# Designing a minibinder for a DinB-like protein from Chloroflexota

The binder covers a largely helical face of the target, a DinB-like domain-containing protein from Chloroflexota. Aromatic and aliphatic side chains line this surface, which runs onto neighbouring strands and has arginines at its edges. All structures and binding effects described here are computed, and none has been measured.

Target: MKSEIIQSYLDLMDSQRETVLSMLDGLSDEQLWQRPAPKEWSIGEILDHNYLLMASFLPAVRNLYGWFGWYGRLRRSRTYATKIEDVYRDPKFPQWVGFLWTPRFNTRKPVPLEILKAELRGLHSDIRQFYEDKEEDILGSLHLYDPVFGWINLIVTLRIGIYHDQLHFDDVIKQFNEIKRMETP

Starting binder: MSERDEELEEIIHEISRVVSRVMLQSSPEEFEEFLRNARRRLREGGASGDTERLASLLRFLQEQARRVR

In silico complex, binder last:
């Protein structure tokens, strides 16, 4: 039987992405890649950051599940968390944490918006394809280490990625609204 | 939980810790190569739940992780 909580997380991941991507139609390539300040990311860079983070963690989850699913099955009687609070909304959240999850910067030239959209949609489709048919209790019994959250199971890992996506999608929305405000005479 | 079961769980956790460290410290391409090397080692070494084989994998991954720095 498919996990209801996993399905709800995957639906949330896809719906919050599509809300943001649909807003960005009509941005020029210049607007997409223009940094609002020298030390702040452009919209394109933010979308690329979200892609790279999720693209890194999926192979980790996939391989740990493949290597140790048998162990997770042996331990499936243990309780496990399926939820976690959104610490990214806490104003006291340490900003240096982004350094620990730093994707590779400056190796990618600007690309058209449709490429960024296709990459995010493709990655999220791969995440859905992996997670949607997995046993919840096996996912809950296998762990990944996070320097902020410590040991987290593979369900909570997905939820944290979804919080991270929305944190940065909020920044994209803010920049988009500022761009549109400046365009209106 | 037996002493052997505790040792196995510790090895599995340490493997997961190494994987997480390399994920955080490497490019996507370097991380994919790390994972390919791990999968190859498991295939060649007989990767089923033998404590000694997992301990050997852990040592291999720790060495590979030092090279990512």
């Amino acid at each position: 039987m498919k996990s209801e909580i996993i399905q709800s997380y995957l639906d949330l991941m896809d719906s919050q992405r599509e809300t943001v991507l649909s807003m960005l139609d009509g941005l020029s390539d210049e607007q997409l890649w223009q940094r609002p300040a020298p030390k702040e990311w452009s919209i394109g860079e933010i979308l690329d950051h979200n892609y790279l983070l999720m693209a890194s963690f999926l192979p980790a989850v996939r391989n740990l599940y493949g290597w140790f699913g048998w162990y997770g099955r042996l331990r499936r009687s243990r309780t496990y968390a399926t939820k976690i609070e959104d610490v990214y909304r806490d104003p006291k959240f340490p900003q240096w944490v982004g350094f620990l999850w730093t994707p590779r910067f400056n190796t990618r030239k600007p690309v058209p918006l449709e490429i960024l959209k296709a990459e995010l949609r493709g990655l999220h489709s791969d995440i859905r394809q992996f997670y949607e048919d997995k046993e919840e209790d096996i996912l809950g019994s296998l762990h990944l280490y996070d320097p902020v959250f410590g040991w987290i199971n593979l369900i909570v890992t997905l939820r944290i990625g979804i919080y991270h996506d929305q944190l940065h999608f909020d920044d994209v929305i803010k920049q988009f609204n500022e761009i549109k405000r400046m365009e209106t005479p | 939980m037996s002493e052997r079961d505790e040792e196995l769980e510790e090895i599995i956790h340490e493997i997961s810790r190494v994987v997480s460290r390399v994920m955080l410290q490497s490019s996507p391409e370097e991380f994919e190569e790390f994972l390919r090397n791990a999968r190859r080692r498991l295939r060649e070494g007989g990767a089923s739940g033998d404590t000694e084989r997992l301990a050997s994998l852990l040592r291999f991954l720790q060495e590979q992780a030092r090279r990512v720095r």

The binder has 69 residues in three helices. Helix 1 runs from the target's Trp70 and Tyr71, past Phe68 and Trp151, to Trp101. Helix 2 lies against the target's Pro59, Ala60, Asn63 and Trp67. Each step applies several swaps to the best design so far.

## Step 1: I12V/S16A/D50S

I12V/S16A/D50S leaves predicted affinity about the same, and the starting design stays. Val12 still reaches the target's Phe68 and Tyr71. Ala16 keeps its nonpolar contacts but, lacking a hydroxyl, loses the hydrogen bond to the backbone of target His143, apparently at little cost. Loop position 50 is off the interface.

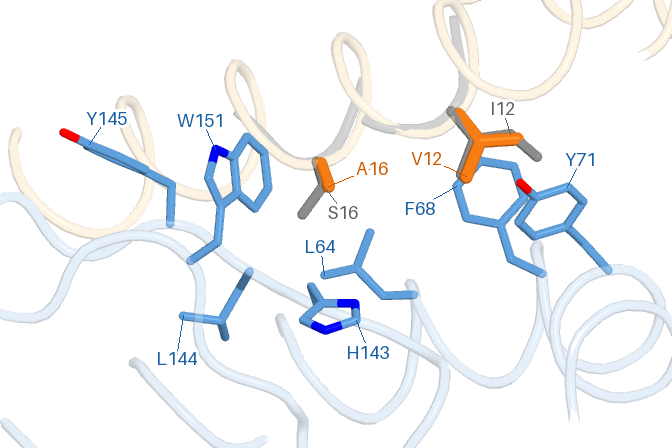
S16A and I12V near target Leu64, Phe68, Tyr71 and His143, with old side chains gray, new ones orange and target residues blue. These views use one predicted model apiece and draw its polar contacts as dashes; only those that persist from model to model count as bonds in the text.

## Step 2: V19Q/E32I/L35M

V19Q/E32I/L35M is predicted to bind far worse and is dropped. Val19 and Leu35 had both rested against target Trp67, and Glu32 against Pro59. The binder now sits differently, with Gln19 and Met35 grazing the region around target Leu100 and Ile32 near Trp41 and Phe105. A polar amide at 19 may suit the original greasy patch poorly.

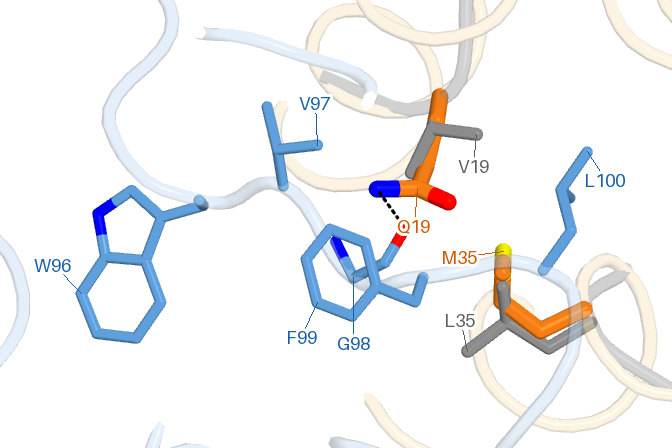
V19Q and L35M near target Trp96, Val97, Phe99 and Leu100, with the old binder overlaid on the new pose.

## Step 3: H13Y/R17G/A47L

With H13Y/R17G/A47L, the modelled interaction gets stronger, and this becomes the best design so far. His13 touched only target Trp151, whereas Tyr13 also lies against His143 and hydrogen bonds to it. Gly17 gives up most of the arginine's contact with target Tyr145 and Trp151, while Leu47 brings a previously idle loop position onto Trp67. The added ring and aliphatic contacts may both help, but their shares cannot be separated.

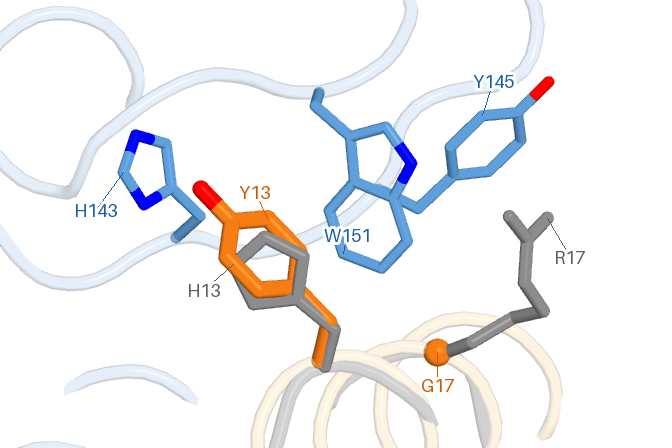
H13Y and R17G beside target His143, Tyr145 and Trp151.

## Step 4: E9D/S26A/R39T/L57F

E9D/S26A/R39T/L57F is predicted to boost binding, and all four swaps are carried forward. Asp9 keeps the glutamate's links to target Tyr71 and Arg78 and adds a salt bridge to Arg75, a natural partner for a carboxylate. Thr39 hydrogen bonds to target Trp67 as well as Asn63. The binder's new Phe57, in helix 3, reaches Trp67, which the leucine did not. Ala26 retains a backbone hydrogen bond to target Arg104. Any of the new contacts could contribute.

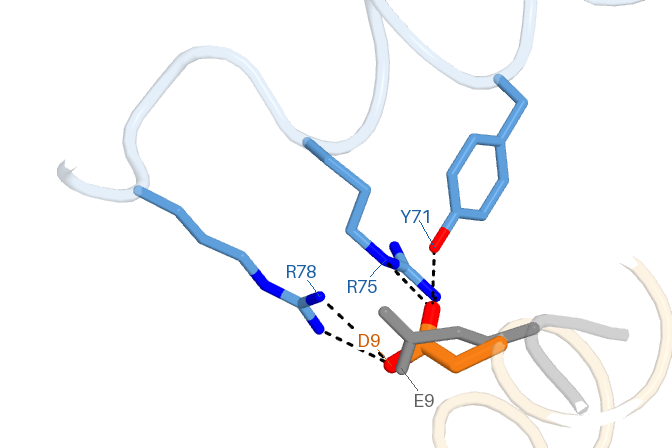
E9D with target Tyr71, Arg75 and Arg78.

## Step 5: Y13R/L24M/Q25D

Y13R/L24M/Q25D is about level by the score, so the step 4 design stays. Arg13 loses target His143 but still lies along Trp151, suggesting that the tyrosine's hydrogen bond is dispensable. Met24 takes over the leucine's place against target Trp101 and Pro147, and Asp25 only brushes Pro103.

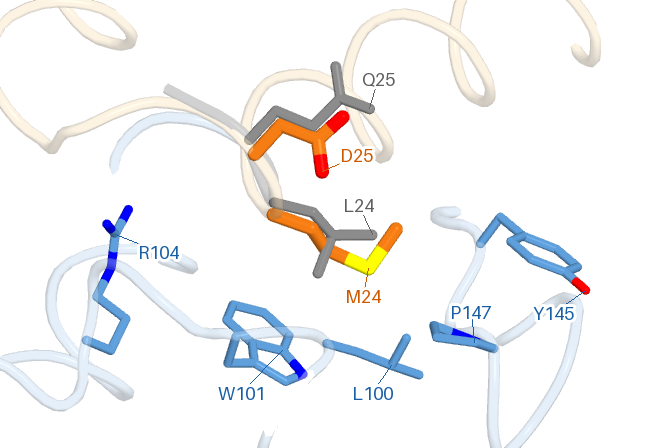
L24M and Q25D near target Trp101, Arg104 and Pro147.

## Step 6: M1E/D5G/F31I/L35K

After M1E/D5G/F31I/L35K, predicted affinity decreases sharply, and the swaps are discarded. Leu35 had spanned target Pro59, Asn63 and Trp67, but the charged Lys35 only skims Asn63. Ile31 misses target Ala60, which the phenylalanine reached, and Gly5 forfeits the salt bridge to Arg75. Position 1 had little contact to lose. The binder's Met23 also leaves its usual partners, so the damage seems distributed.

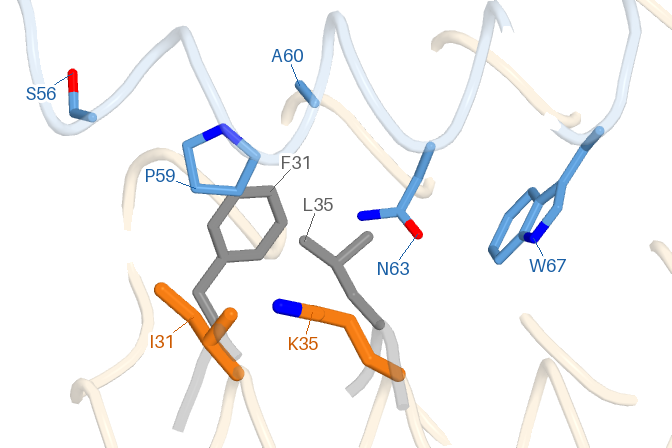
L35K and F31I near target Pro59, Ala60, Asn63 and Trp67.

## Step 7: L8M/S16D/M23A/Q25M

L8M/S16D/M23A/Q25M is far inferior by the score and is set aside. The binder shifts, and Ala23 reaches none of the methionine's target partners, Ser56, Phe57 and Trp101. Asp16 loses the hydrogen bond to target His143 and contact with Trp151. Since alanine was tolerated there, charge or bulk is the likelier problem. Met8 keeps target Trp70 but loses Tyr71, and Met25 finds no partner.

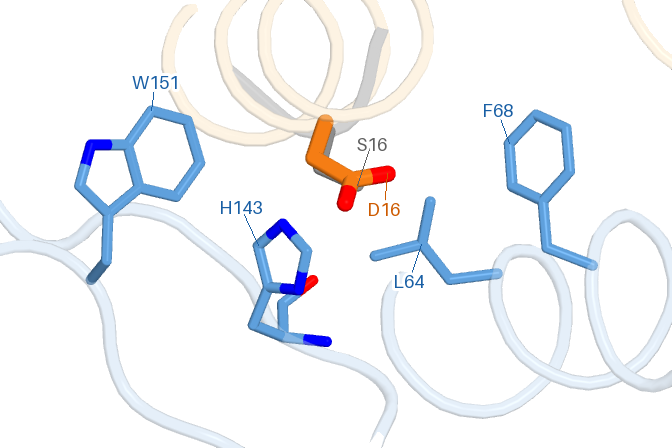
S16D among target Leu64, Phe68, His143 and Trp151.

## Step 8: I12F/S27Y/L35T/L42E

With I12F/S27Y/L35T/L42E, the modelled interaction gets much weaker, so nothing is kept. The binder cannot be placed reliably, leaving only the old contacts to reason from. Ile12 sat among target Phe68, Trp70 and Tyr71, where another ring may not fit. Thr35 and Glu42 put polar groups where leucines covered target Trp67. Position 27 had no regular partner.

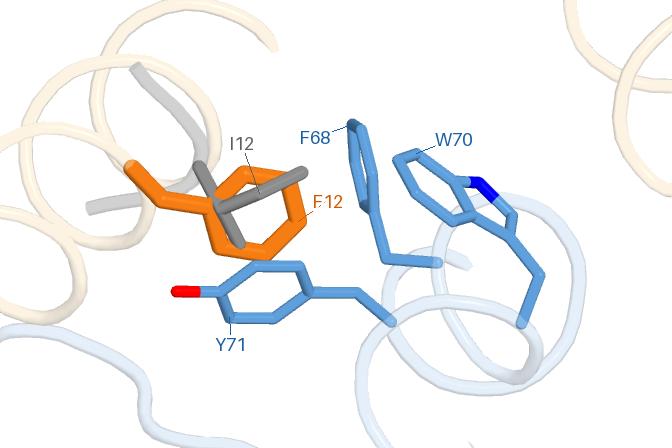
I12F with target Phe68, Trp70 and Tyr71.

## Step 9: E6R/Y13F/I15V/A26S

E6R/Y13F/I15V/A26S is predicted to bind about as well, and the best design so far is unchanged. Phe13 lies against target His143 and Trp151 without a hydrogen bond, and Val15 still meets Phe68. Ser26 loses the backbone link to target Arg104, while position 6 remains out of contact. Conservative swaps that preserve the main nonpolar contacts seem easily absorbed.

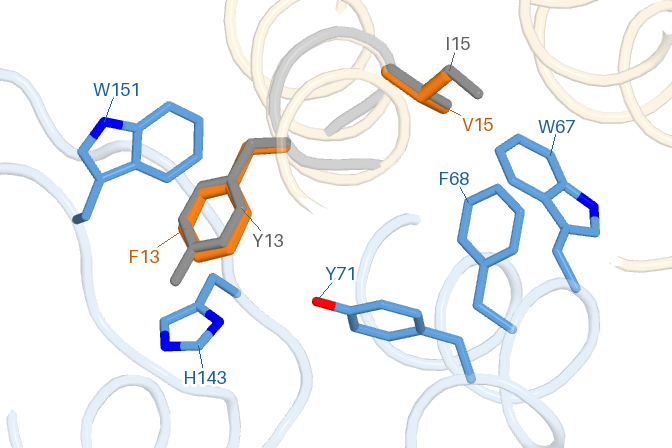
Y13F and I15V near target Phe68, His143 and Trp151.

## Step 10: I12R/F31L/L42M

I12R/F31L/L42M is predicted to diminish binding greatly and is dropped. No dependable binding arrangement emerges. The main suspect is Arg12, which would push a long, charged side chain into the target's aromatic cluster, close to Arg75. However, Leu31 and Met42 also alter side chains that met target Ala60 and Trp67.

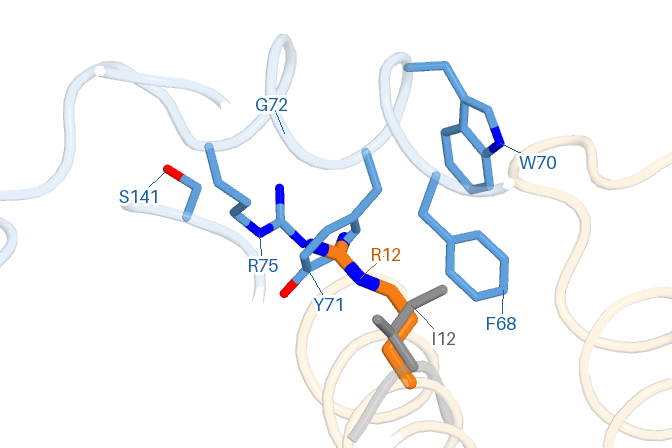
I12R near target Phe68, Trp70, Tyr71 and Arg75, with the variant overlaid on the earlier pose.

## Step 11: D9N/S20M/A38Q

For D9N/S20M/A38Q, predicted affinity decreases steeply, and the swaps are abandoned. The binder's position becomes uncertain. Neutral Asn9 cannot form the salt bridges to target Arg75 and Arg78, and Met20 lacks the hydroxyl that bonded to the Tyr145 backbone. Gln38 may be too large where alanine lay against target Trp67.

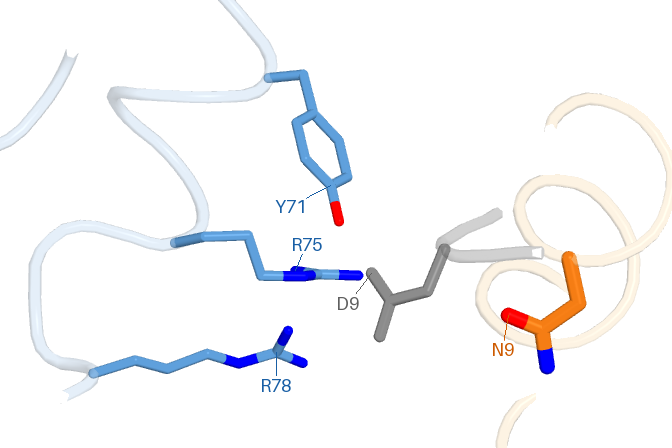
D9N with target Tyr71, Arg75 and Arg78, the variant overlaid on the earlier pose.

## Step 12: D5N/L8A/I12R

D5N/L8A/I12R is predicted to bind much worse and is not retained. The complex is again poorly defined. Asn5 removes a charge that paired with target Arg75, Ala8 shortens the side chain covering Trp70 and Tyr71, and Arg12 brings charge to the same rings. Together they probably loosen this end of helix 1.

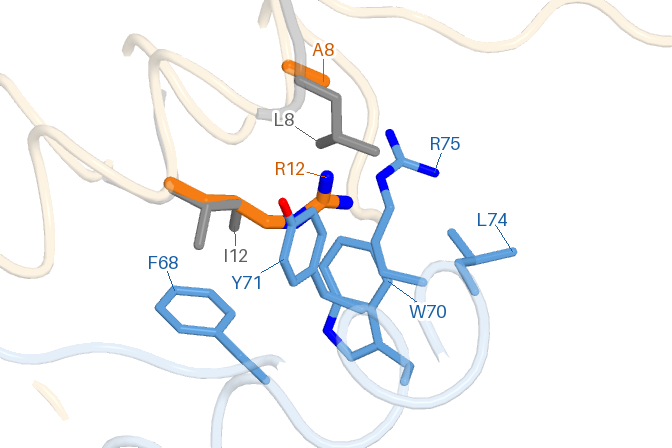
I12R and L8A near target Phe68, Trp70 and Tyr71, with the variant overlaid on the earlier pose.

## Step 13: S20I/M23Y/A26Q/L35Y

S20I/M23Y/A26Q/L35Y is greatly inferior by the score, and the step 4 design stands. No trustworthy placement is found. Ile20 cannot hydrogen bond to target Tyr145 as the serine did, and rigid tyrosines may fit badly where Met23 and Leu35 nestled. Position 26 met target Arg104 through its backbone, so the glutamine's effect is unclear.

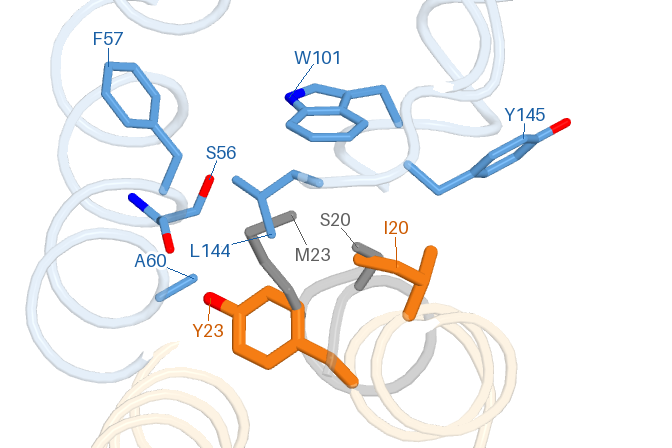
M23Y and S20I near target Ser56, Phe57, Trp101 and Tyr145, with the variant overlaid on the earlier pose.

## Step 14: Y13W/S16A/L24M/Q25H

With Y13W/S16A/L24M/Q25H, the modelled interaction holds roughly steady, and the swaps are not adopted. Trp13 and Ala16 both lose their hydrogen bonds to target His143 but stay against Trp151, again suggesting that those bonds are optional. Met24 preserves contact with target Trp101 and Pro147, and His25 just grazes Pro103.

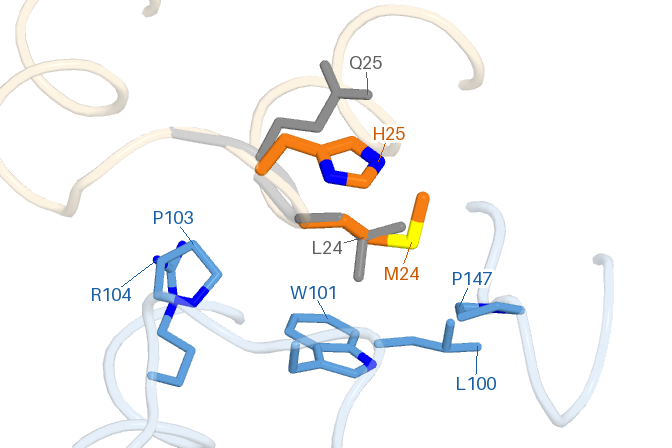
L24M and Q25H near target Trp101, Pro103 and Pro147.

## Step 15: V19A/S48D/F57L

V19A/S48D/F57L is predicted to diminish binding severely and is dropped. The prediction settles on no reliable complex. The binder's Val19 and Phe57 both touched target Trp67, and shrinking them together may leave that ring poorly covered. Leucine at 57 was compatible with the earlier designs, so that reversion seems an incomplete explanation. Asp48 also adds charge where the serine brushed target Trp70.

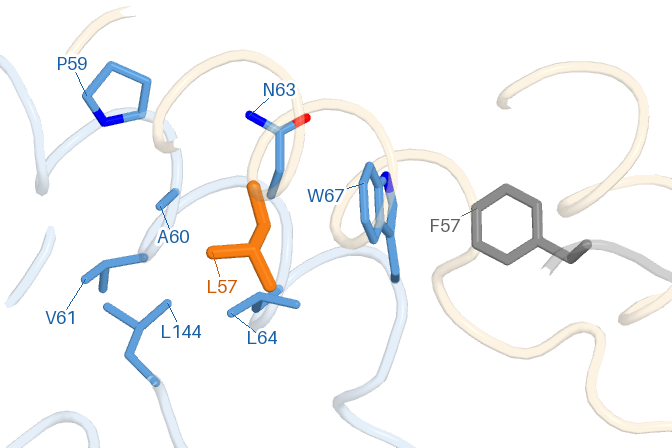
F57L near target Asn63, Leu64 and Trp67, with the variant overlaid on the earlier pose.

## The resulting design

The best design overall comes from step 4 and carries E9D/H13Y/R17G/S26A/R39T/A47L/L57F. It is predicted to bind better than the starting design, with a confidently modelled interface.

Final binder: MSERDEELDEIIYEISGVVSRVMLQASPEEFEEFLRNATRRLREGGLSGDTERLASFLRFLQEQARRVR

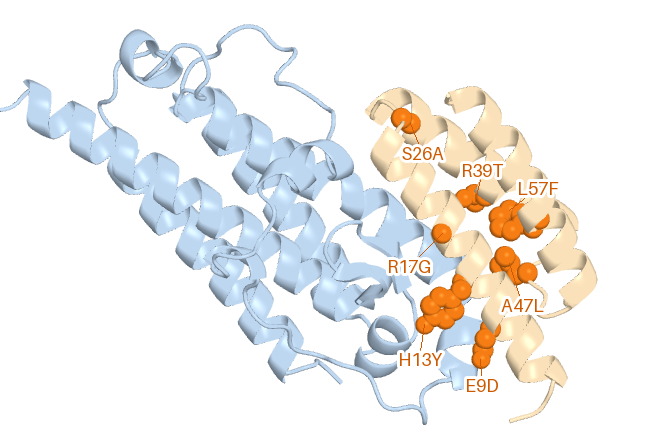
The whole final complex, with the target pale blue, the binder pale orange and side chains that differ from the start as orange spheres.

## What this target wants

The predictions favor nonpolar cover for the target's aromatic rings, although the grouped swaps make each preference an inference. Binder Leu8, Ile12 and Ile15 serve the cluster of Phe68, Trp70 and Tyr71, with valine tolerated at 12 and 15. Binder Val19, Leu35, Ala38, Leu42 and Phe57 surround target Trp67, and Thr39 adds hydrogen bonds. Nearby, binder Phe31 covers target Ala60, while Met23 and a leucine or methionine at 24 meet Trp101.

Among polar positions, the models favor acids at binder 5 and 9, facing target Arg75 and Arg78, and serine at 20 against the Tyr145 backbone. Position 16 suits serine or alanine. Position 13 accepts tyrosine, phenylalanine, tryptophan or arginine along target Trp151.

The changes to avoid are those that accompanied large predicted losses: charge at binder 12, 16, 35 or 42, extra bulk at 12, 20 or 38, and removal of the acids. Every variant replacing Val19, Met23, Phe31 or Leu35 also fared much worse, so the predictions favor leaving those in place.